Designing a minibinder for bacterial L-fucose mutarotase

Target, L-fucose mutarotase: MPRLYYALDLRDDPAAIAEYEDWHRPGVVWPEVVASIRAAGIEDMEIFRTGNRLVMMVQVPDGYDAGSRRAADADNPRVQAWEGLMDRYQQRLPWARPGEKWVPMRGIFSLKEALAGSGTTPRSGGADG

Starting binder: GFSELIRRLAQYRRPERLLERLLRRARRNGDEEAARLYSQLLRENRRDMRDLRRQLRRAAMQAS

Modelled complex:
Amino acid sequence: MPRLYYALDLRDDPAAIAEYEDWHRPGVVWPEVVASIRAAGIEDMEIFRTGNRLVMMVQVPDGYDAGSRRAADADNPRVQAWEGLMDRYQQRLPWARPGEKWVPMRGIFSLKEALAGSGTTPRSGGADG
Amino acid sequence: GFSELIRRLAQYRRPERLLERLLRRARRNGDEEAARLYSQLLRENRRDMRDLRRQLRRAAMQAS
């Protein structure tokens, strides 16, 4: 099952960070938000913090379509209200596209791929046509 | 069913308490924009709770 990773910042304010975490505790996060995640077919989701930086892992089924989730959320007033509330705590990353909050993270190293490629295929120098 | 309605109602109580605390702080700090937001969200939360309580009362009456 593929895992997708996203980054976002919080305002670098200890009170804002603490409130953001409070909203995500079990029993505090809104039931409609949890329901929207489940309805999207998401198998698991975790959010991690270091300083004011967040990383979100989303485990999804094969064939998952993030665009379909975004469209469904855009039509869900309770999810939109939650997003408006979260805006008070969140700080856009400098490279985020217009309208983008959670920015997809690009994988840059895989031990599995490195081990599979050692001594097996000569490199072409990147001149693929 | 009746036990699901009780569980759903309970899911709104912690968010309600947090919104109440944040609203009190926003008013204390003179943060009118935050106070408007938290007041709006609190009214919405309480509307959902009232709707669920009404459903519970109907279920209890029909079970008697």
């Amino acid at each position: 099952m593929p895992r997708l990773y996203y980054a976002l910042d919080l305002r670098d304010d200890p009170a804002a960070i603490a409130e953001y975490e409070d909203w995500h505790r079990p029993g505090v996060v809104w039931p409609e938000v949890v329901a929207s995640i489940r309805a999207a077919g998401i198998e698991d989701m975790e959010i991690f913090r270091t300083g004011n930086r967040l990383v979100m892992m989303v485990q999804v089924p094969d064939g998952y379509d993030a665009g379909s989730r975004r469209a469904a959320d855009a039509d869900n007033p309770r999810v939109q209200a939650w997003e408006g509330l979260m805006d008070r705590y969140q700080q856009r990353l400098p490279w985020a596209r217009p309208g983008e909050k959670w920015v997809p993270m690009r994988g840059i190293f895989s031990l599995k791929e490195a081990l599979a490629g050692s001594g097996t295929t000569p490199r072409s120098g990147g001149a693929d046509g | 069913g009746f036990s699901e309605l009780i569980r759903r109602l309970a899911q709104y109580r912690r968010p309600e308490r947090l919104l109440e605390r944040l609203l009190r702080r926003a008013r204390r700090n003179g943060d009118e924009e935050a106070a408007r937001l938290y007041s709006q969200l609190l009214r919405e939360n309480r509307r959902d709770m009232r709707d669920l309580r009404r459903q519970l009362r109907r279920a209890a009456m029909q079970a008697s």

Every structure here is a computer model, and every verdict on binding is a prediction drawn from it, not a measurement.

For predicted binding to the target, is the binder with Q11N and L22I an upgrade or a downgrade?

Prediction: A downgrade. Both edits lie in the binder's first helix. Q11 rests against target P31, whereas the shorter N11 only grazes target G27 and P31. I22 keeps leucine's contact with target W23 but loses E19. Thinner packing may explain the loss, though neither edit is tested alone. The starting binder remains the working design.

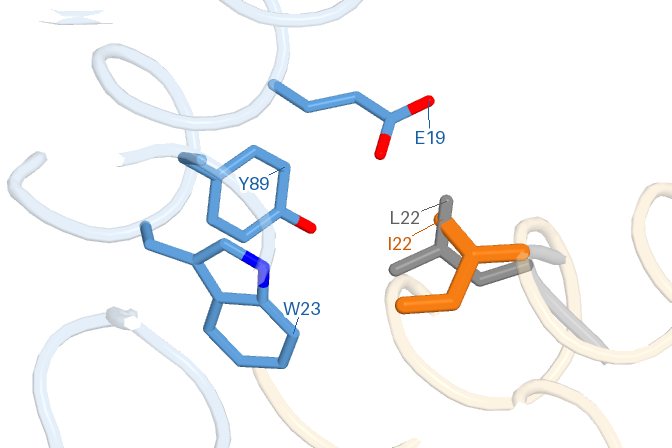
L22I near target E19, W23 and Y89, with the old side chain in gray, the new one in orange and target residues in blue. These views use one predicted model apiece and draw its polar contacts as dashes; a bond that most other predictions lack is treated as absent in the text.

What do P15I and E44D do to the computed strength of the complex?

Prediction: They strengthen it. In the first helix, P15 touches V28 and W30 of a target loop, and I15 also reaches target W23. Isoleucine offers these hydrophobic residues more surface and suits a helix better than proline. In the second helix, the shorter D44 gives up glutamate's salt bridge to target R78, so P15I seems the likelier source of the gain. Both edits enter the working design.

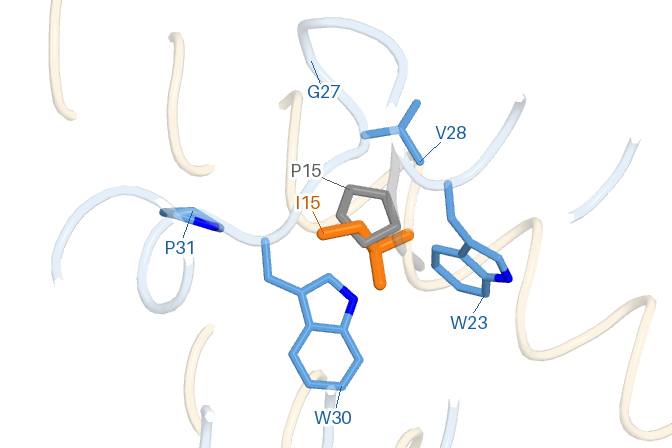
P15I among target W23, V28 and W30.

Tighter or looser modelled binding after R8S and I15V?

Prediction: Much looser. R8, in the binder's first helix, lies against target P31, while S8 finds no lasting partner. V15, one carbon smaller than isoleucine, keeps target W23 and V28 but loses W30. The hydrophobic patch may be underfilled, although the edits are not separated. Both are dropped.

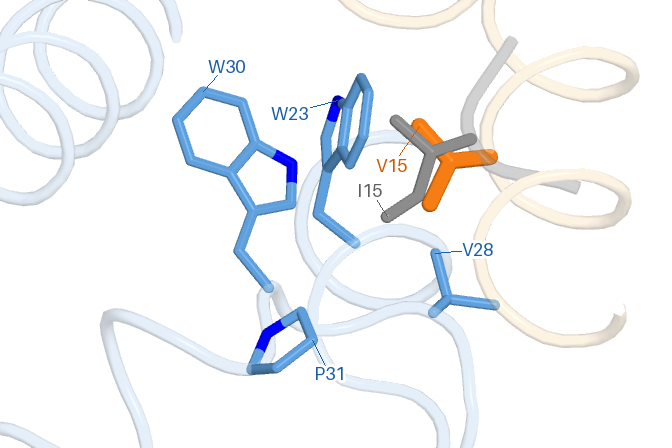
I15V beside target W23, V28 and W30.

Is the variant with Q11N, R25K, L37F and D51N a predicted upgrade or downgrade?

Prediction: Neither; a sideways move. Q11 hydrogen-bonds to the backbone of target V29, and N11 adds the backbones of G27 and V28. K25, in the first helix, preserves arginine's salt bridge to target E19. In the second helix, F37 adds target G84 to leucine's contacts with L85 and R88, while position 51 stays clear of the target. Binder I15 loses target V28, however, so gains and losses may cancel. The working design stands.

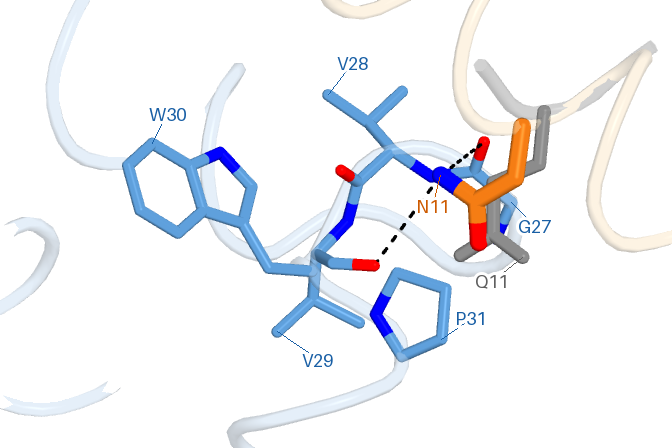
Q11N along target G27, V28 and V29.

What do Q11Y, I15W, L37S and D48E do to the modelled strength of the complex?

Prediction: They weaken it greatly, and the binder can no longer be placed reliably. Large rings at 11 and 15 might crowd the target loop around V28. Serine removes the hydrophobic side chain that meets target L85 and R88, and E48, in the second helix, retains a negative charge at a position near target E32. These are only possible causes, and all the edits are discarded.

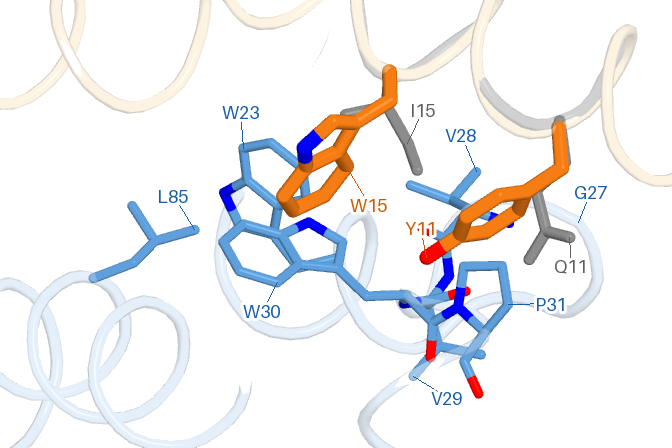
Q11Y and I15W near target W23, V28, W30 and P31, with the variant laid over the working design's pose.

Tighter or looser computed binding after L18Q and Y38M?

Prediction: Neither, really. Q18, in the first helix, leans on target W23 as leucine does. In the second helix, M38 trades tyrosine's hydrogen bond and packing with target R88 for contact with L85. Both positions appear to tolerate some change, but neither edit is kept.

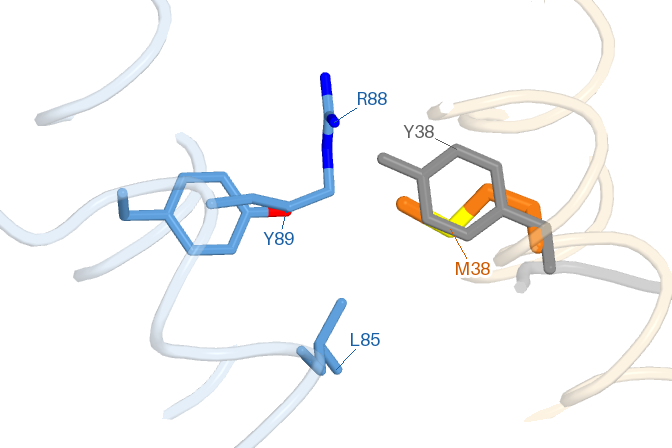
Y38M near target L85, R88 and Y89.

Do Q11S and R25K make a predicted upgrade or a downgrade?

Prediction: An upgrade. S11 still touches target G27 and P31, but its hydrogen bond goes to the backbone of G27, where glutamine's goes to V29. K25 maintains the salt bridge to target E19. A small polar side chain may fit the loop more comfortably, though the contacts alone do not show why the pair helps. Both edits join the working design.

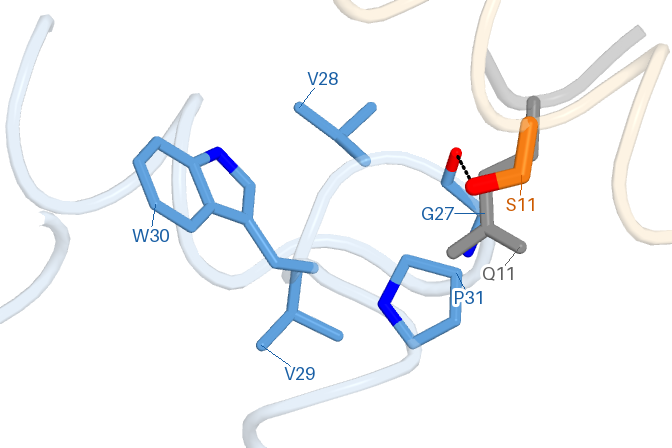
Q11S beside target G27, V29 and P31.

What happens to the predicted strength of the complex with L19A and L37F?

Prediction: Nothing notable. In the first helix, A19 gives up most of leucine's contact with target W23, while F37 extends across target G84, L85 and R88. The salt bridge to R88 passes from binder D31 to binder E33. Added packing at one site may offset the loss at the other. The working design is unchanged.

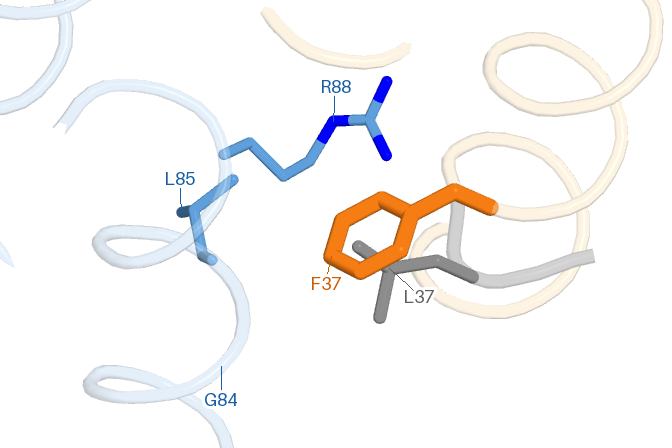
L37F against target G84, L85 and R88.

Tighter or looser predicted binding after I15V and A34V?

Prediction: Much looser. V15 still meets target W23, V28 and W30, and V34, in the second helix, presses on target R88, which alanine only brushes. Around them, binder D31 and Y38 lose their salt bridge and packing with R88, respectively, and L37 loses target L85. The edited residues' own contacts do not explain the drop, but this is the second large loss involving I15V. Neither edit stays.

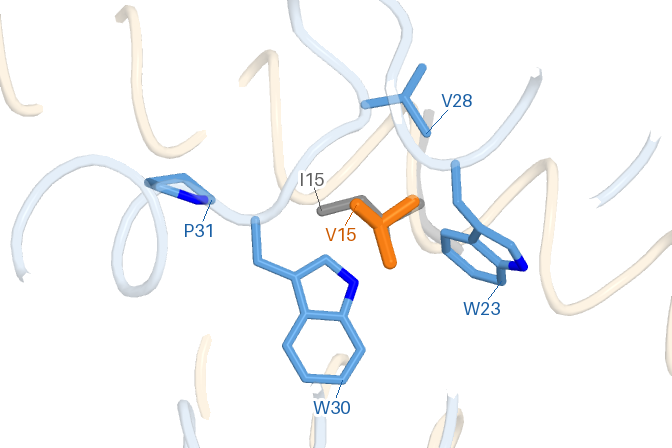
I15V facing target W23, V28 and W30.

In the model, is the variant with D31Q and D48Q an upgrade or a downgrade?

Prediction: A downgrade. D31, in the loop between the binder's helices, forms a salt bridge with target R88, and neutral Q31 makes no stable contact. Q48 removes a negative charge near target E32 but only skims E32 and R78. Losing the bridge without a replacement plausibly outweighs that relief. The edits are set aside.

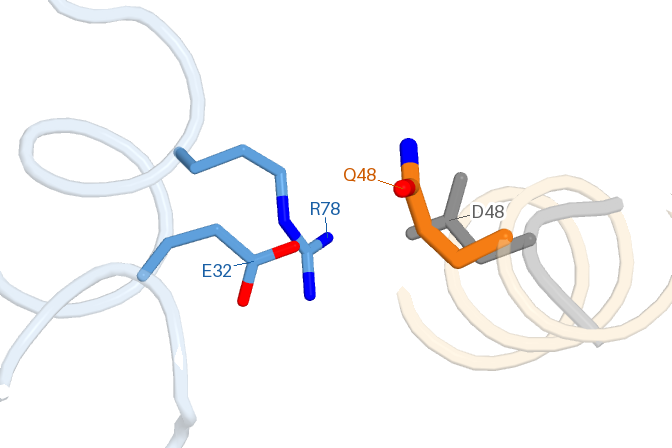
D48Q near target E32 and R78.

What do I15V and L41Y do to the computed strength of the complex?

Prediction: They weaken it greatly. V15 loses target W23 this time. In the second helix, Y41 keeps leucine's contacts with target W30 and L85 and adds packing and a backbone hydrogen bond with A81. Those additions do not rescue the variant. Every trial with I15V fares far worse, which suggests that isoleucine's extra bulk matters, although the edit is never isolated. The working design keeps I15 and L41.

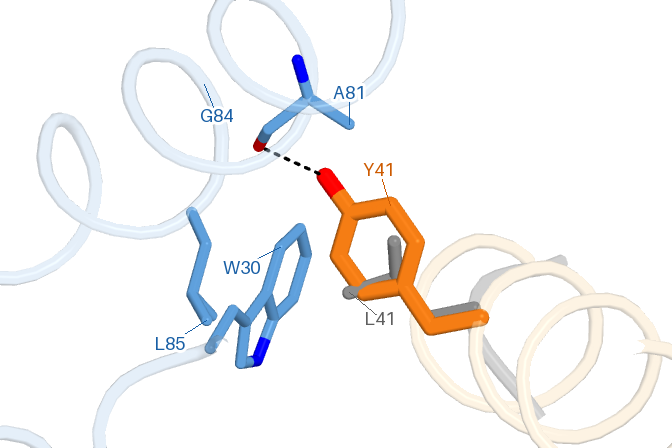
L41Y among target W30, A81 and L85.

Tighter or looser modelled binding after Y38D and L41F?

Prediction: Much looser. D38 replaces tyrosine's packing and hydrogen bond with a salt bridge to target R88, while binder D31 loses its own bridge there. F41 touches target A81 and L85 but leaves W30. As with Y41, binder L37 loses target L85, so a ring at 41 may disturb the neighboring packing. Both edits are dropped.

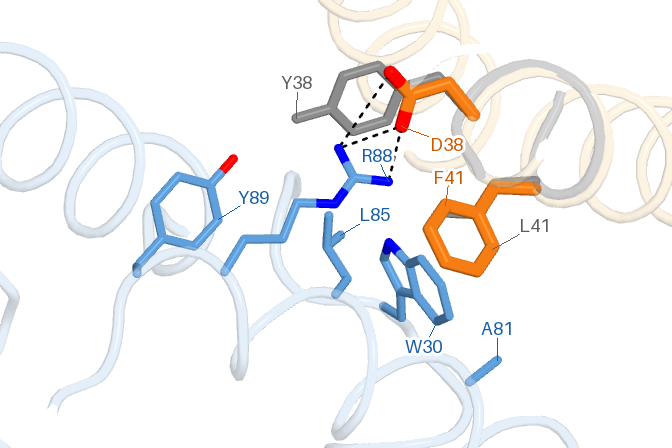
L41F and Y38D near target W30, A81, L85 and R88.

For predicted binding, are R8G and Y12K an upgrade or a downgrade?

Prediction: Neither; a sideways move. R8 by now forms a salt bridge with target E32, which glycine cannot make. One helical turn along, K12 swaps tyrosine's hydrogen bond and packing with E32 for a salt bridge, while still touching target P31. The positive charge seems simply to have moved. The working design stays as it is.

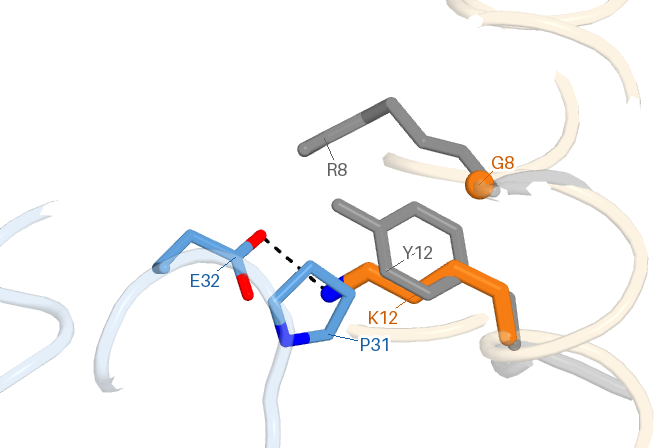
Y12K and R8G beside target P31 and E32.

What do D31W and D44K do to the predicted strength of the complex?

Prediction: They weaken it greatly, leaving no trustworthy model of the interface. Tryptophan cannot reproduce D31's salt bridge to target R88, and lysine puts a positive charge where D44 lightly touches target R78. Either change could clash with these positively charged sites. Neither is carried forward.

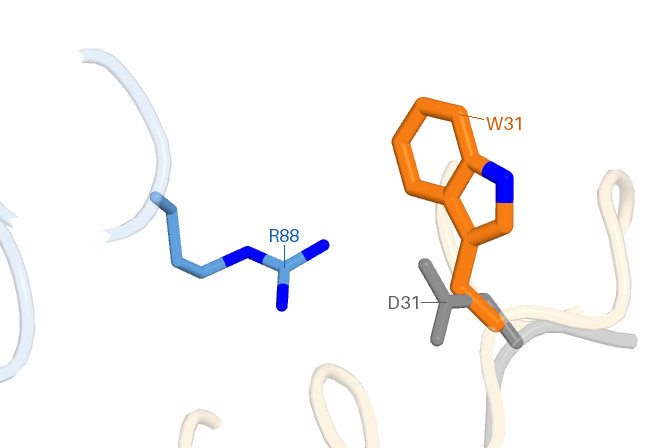
D31W near target R88, with the variant laid over the working design's pose.

Tighter or looser computed binding after D31N, A34R, Y38D and D44H?

Prediction: Much looser, with the binder's placement uncertain. N31 removes the charge that pairs with target R88, R34 brings a like charge toward it, and D38 removes the ring that lies against it. H44 replaces the acid near target R78. Disruption around R88 is a reasonable guess, but no single edit can be blamed. All are discarded.

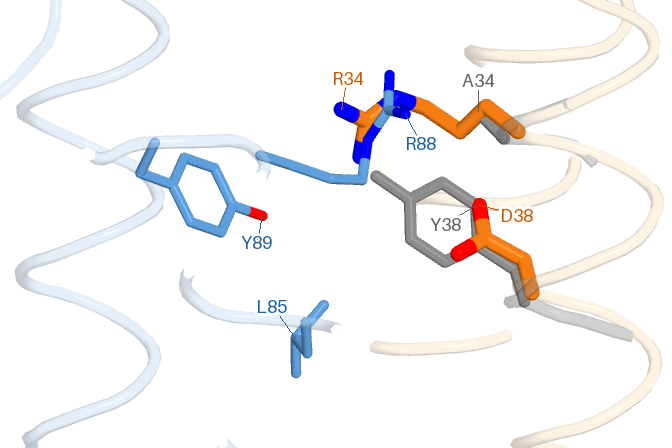
Y38D and A34R near target L85, R88 and Y89, with the variant laid over the working design's pose.

Is the variant with L19A, L22I, A34S and L37F a predicted upgrade or downgrade?

Prediction: An upgrade. A19 again withdraws from target W23, while I22 keeps leucine's contacts with both E19 and W23. S34 gives target R88 a hydrogen bond that alanine's side chain cannot, and F37 covers target G84, L85 and R88. Binder E33 takes over D31's salt bridge, and Y38 loses its hydrogen bond to R88. Since L19A with L37F made little difference, the gain points to L22I, A34S or their combination with the others. All four enter the working design.

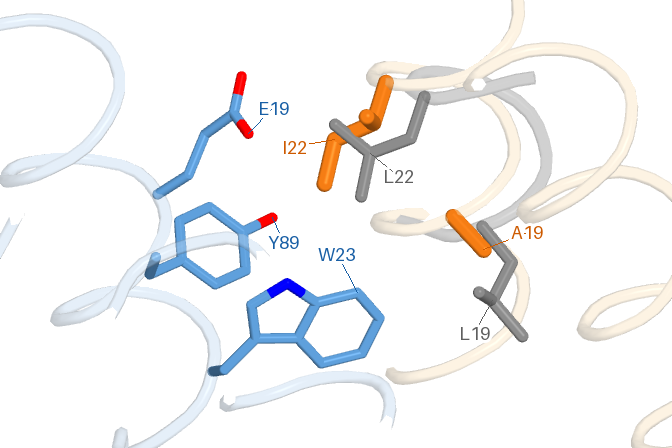
L22I and L19A beside target E19, W23 and Y89.

What do Y12K, L18K, K25Y and F37N do to the modelled strength of the complex?

Prediction: They weaken it greatly, and no dependable pose emerges. Y12K was tolerated earlier alongside R8G. K18 puts a charge where leucine meets target D22 and W23, Y25 cannot form lysine's salt bridge to target E19, and N37 removes the ring over target L85. The combined losses may be too much, and the edits are dropped.

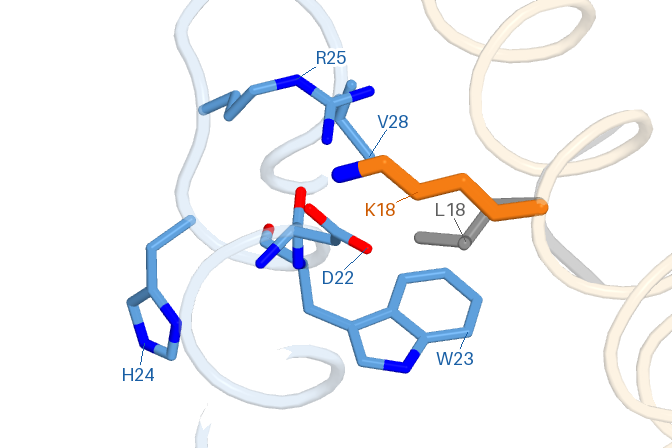
L18K near target D22, W23 and R25, with the variant laid over the working design's pose.

Tighter or looser predicted binding after R8A, L18V, Y38R and L41I?

Prediction: Much looser, again without a reliable pose. A8 cannot bridge to target E32, V18 shortens a side chain facing target W23, and I41 reshapes the one meeting target W30 and L85. R38 places a positive charge where tyrosine touches target R88 and hydrogen-bonds to Y89. Repulsion and poorer packing may both contribute. The working design is retained.

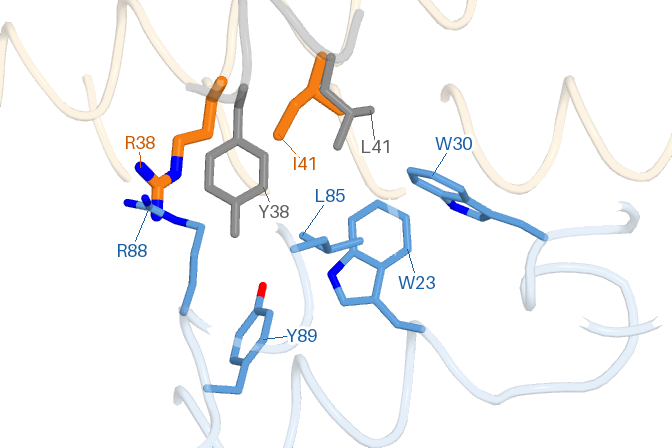
Y38R and L41I near target W30, L85, R88 and Y89, with the variant laid over the working design's pose.

The best design overall carries Q11S, P15I, L19A, L22I, R25K, A34S, L37F and E44D. It has a confidently modelled interface and is predicted to bind far better than the starting binder.

Final binder: GFSELIRRLASYRRIERLAERILRKARRNGDEESARFYSQLLRDNRRDMRDLRRQLRRAAMQAS

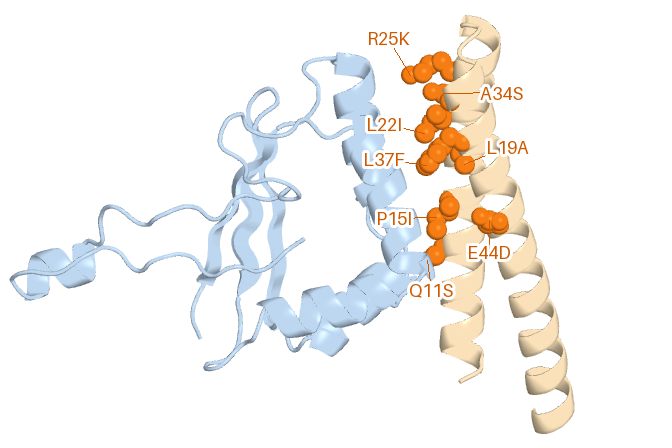
The whole final complex, with the target in pale blue, the binder in pale orange and side chains that differ from the start as orange spheres.

What does this target want from a binder?

The predictions favor hydrophobic side chains over target W23, V28, W30 and L85: isoleucine at binder position 15, leucine at 41, and support from L18, I22, F37 and Y38. They favor a small hydrogen-bonding residue at 11, beside the target's G27 loop. Around this core, binder R8, R21 and K25 pair with target E32, D22 and E19, Y12 meets target P31 and E32, and binder D48 pairs with target R78. Target R88 seems to want an acidic partner, binder D31 or E33, and the best design adds a hydrogen bond from S34.

Although these edits were only tried in combination, the predictions argue against valine or tryptophan at 15, aromatic rings at 41, aspartate at 38, positive charges facing target R78 or R88, and leaving R88 without an acidic partner.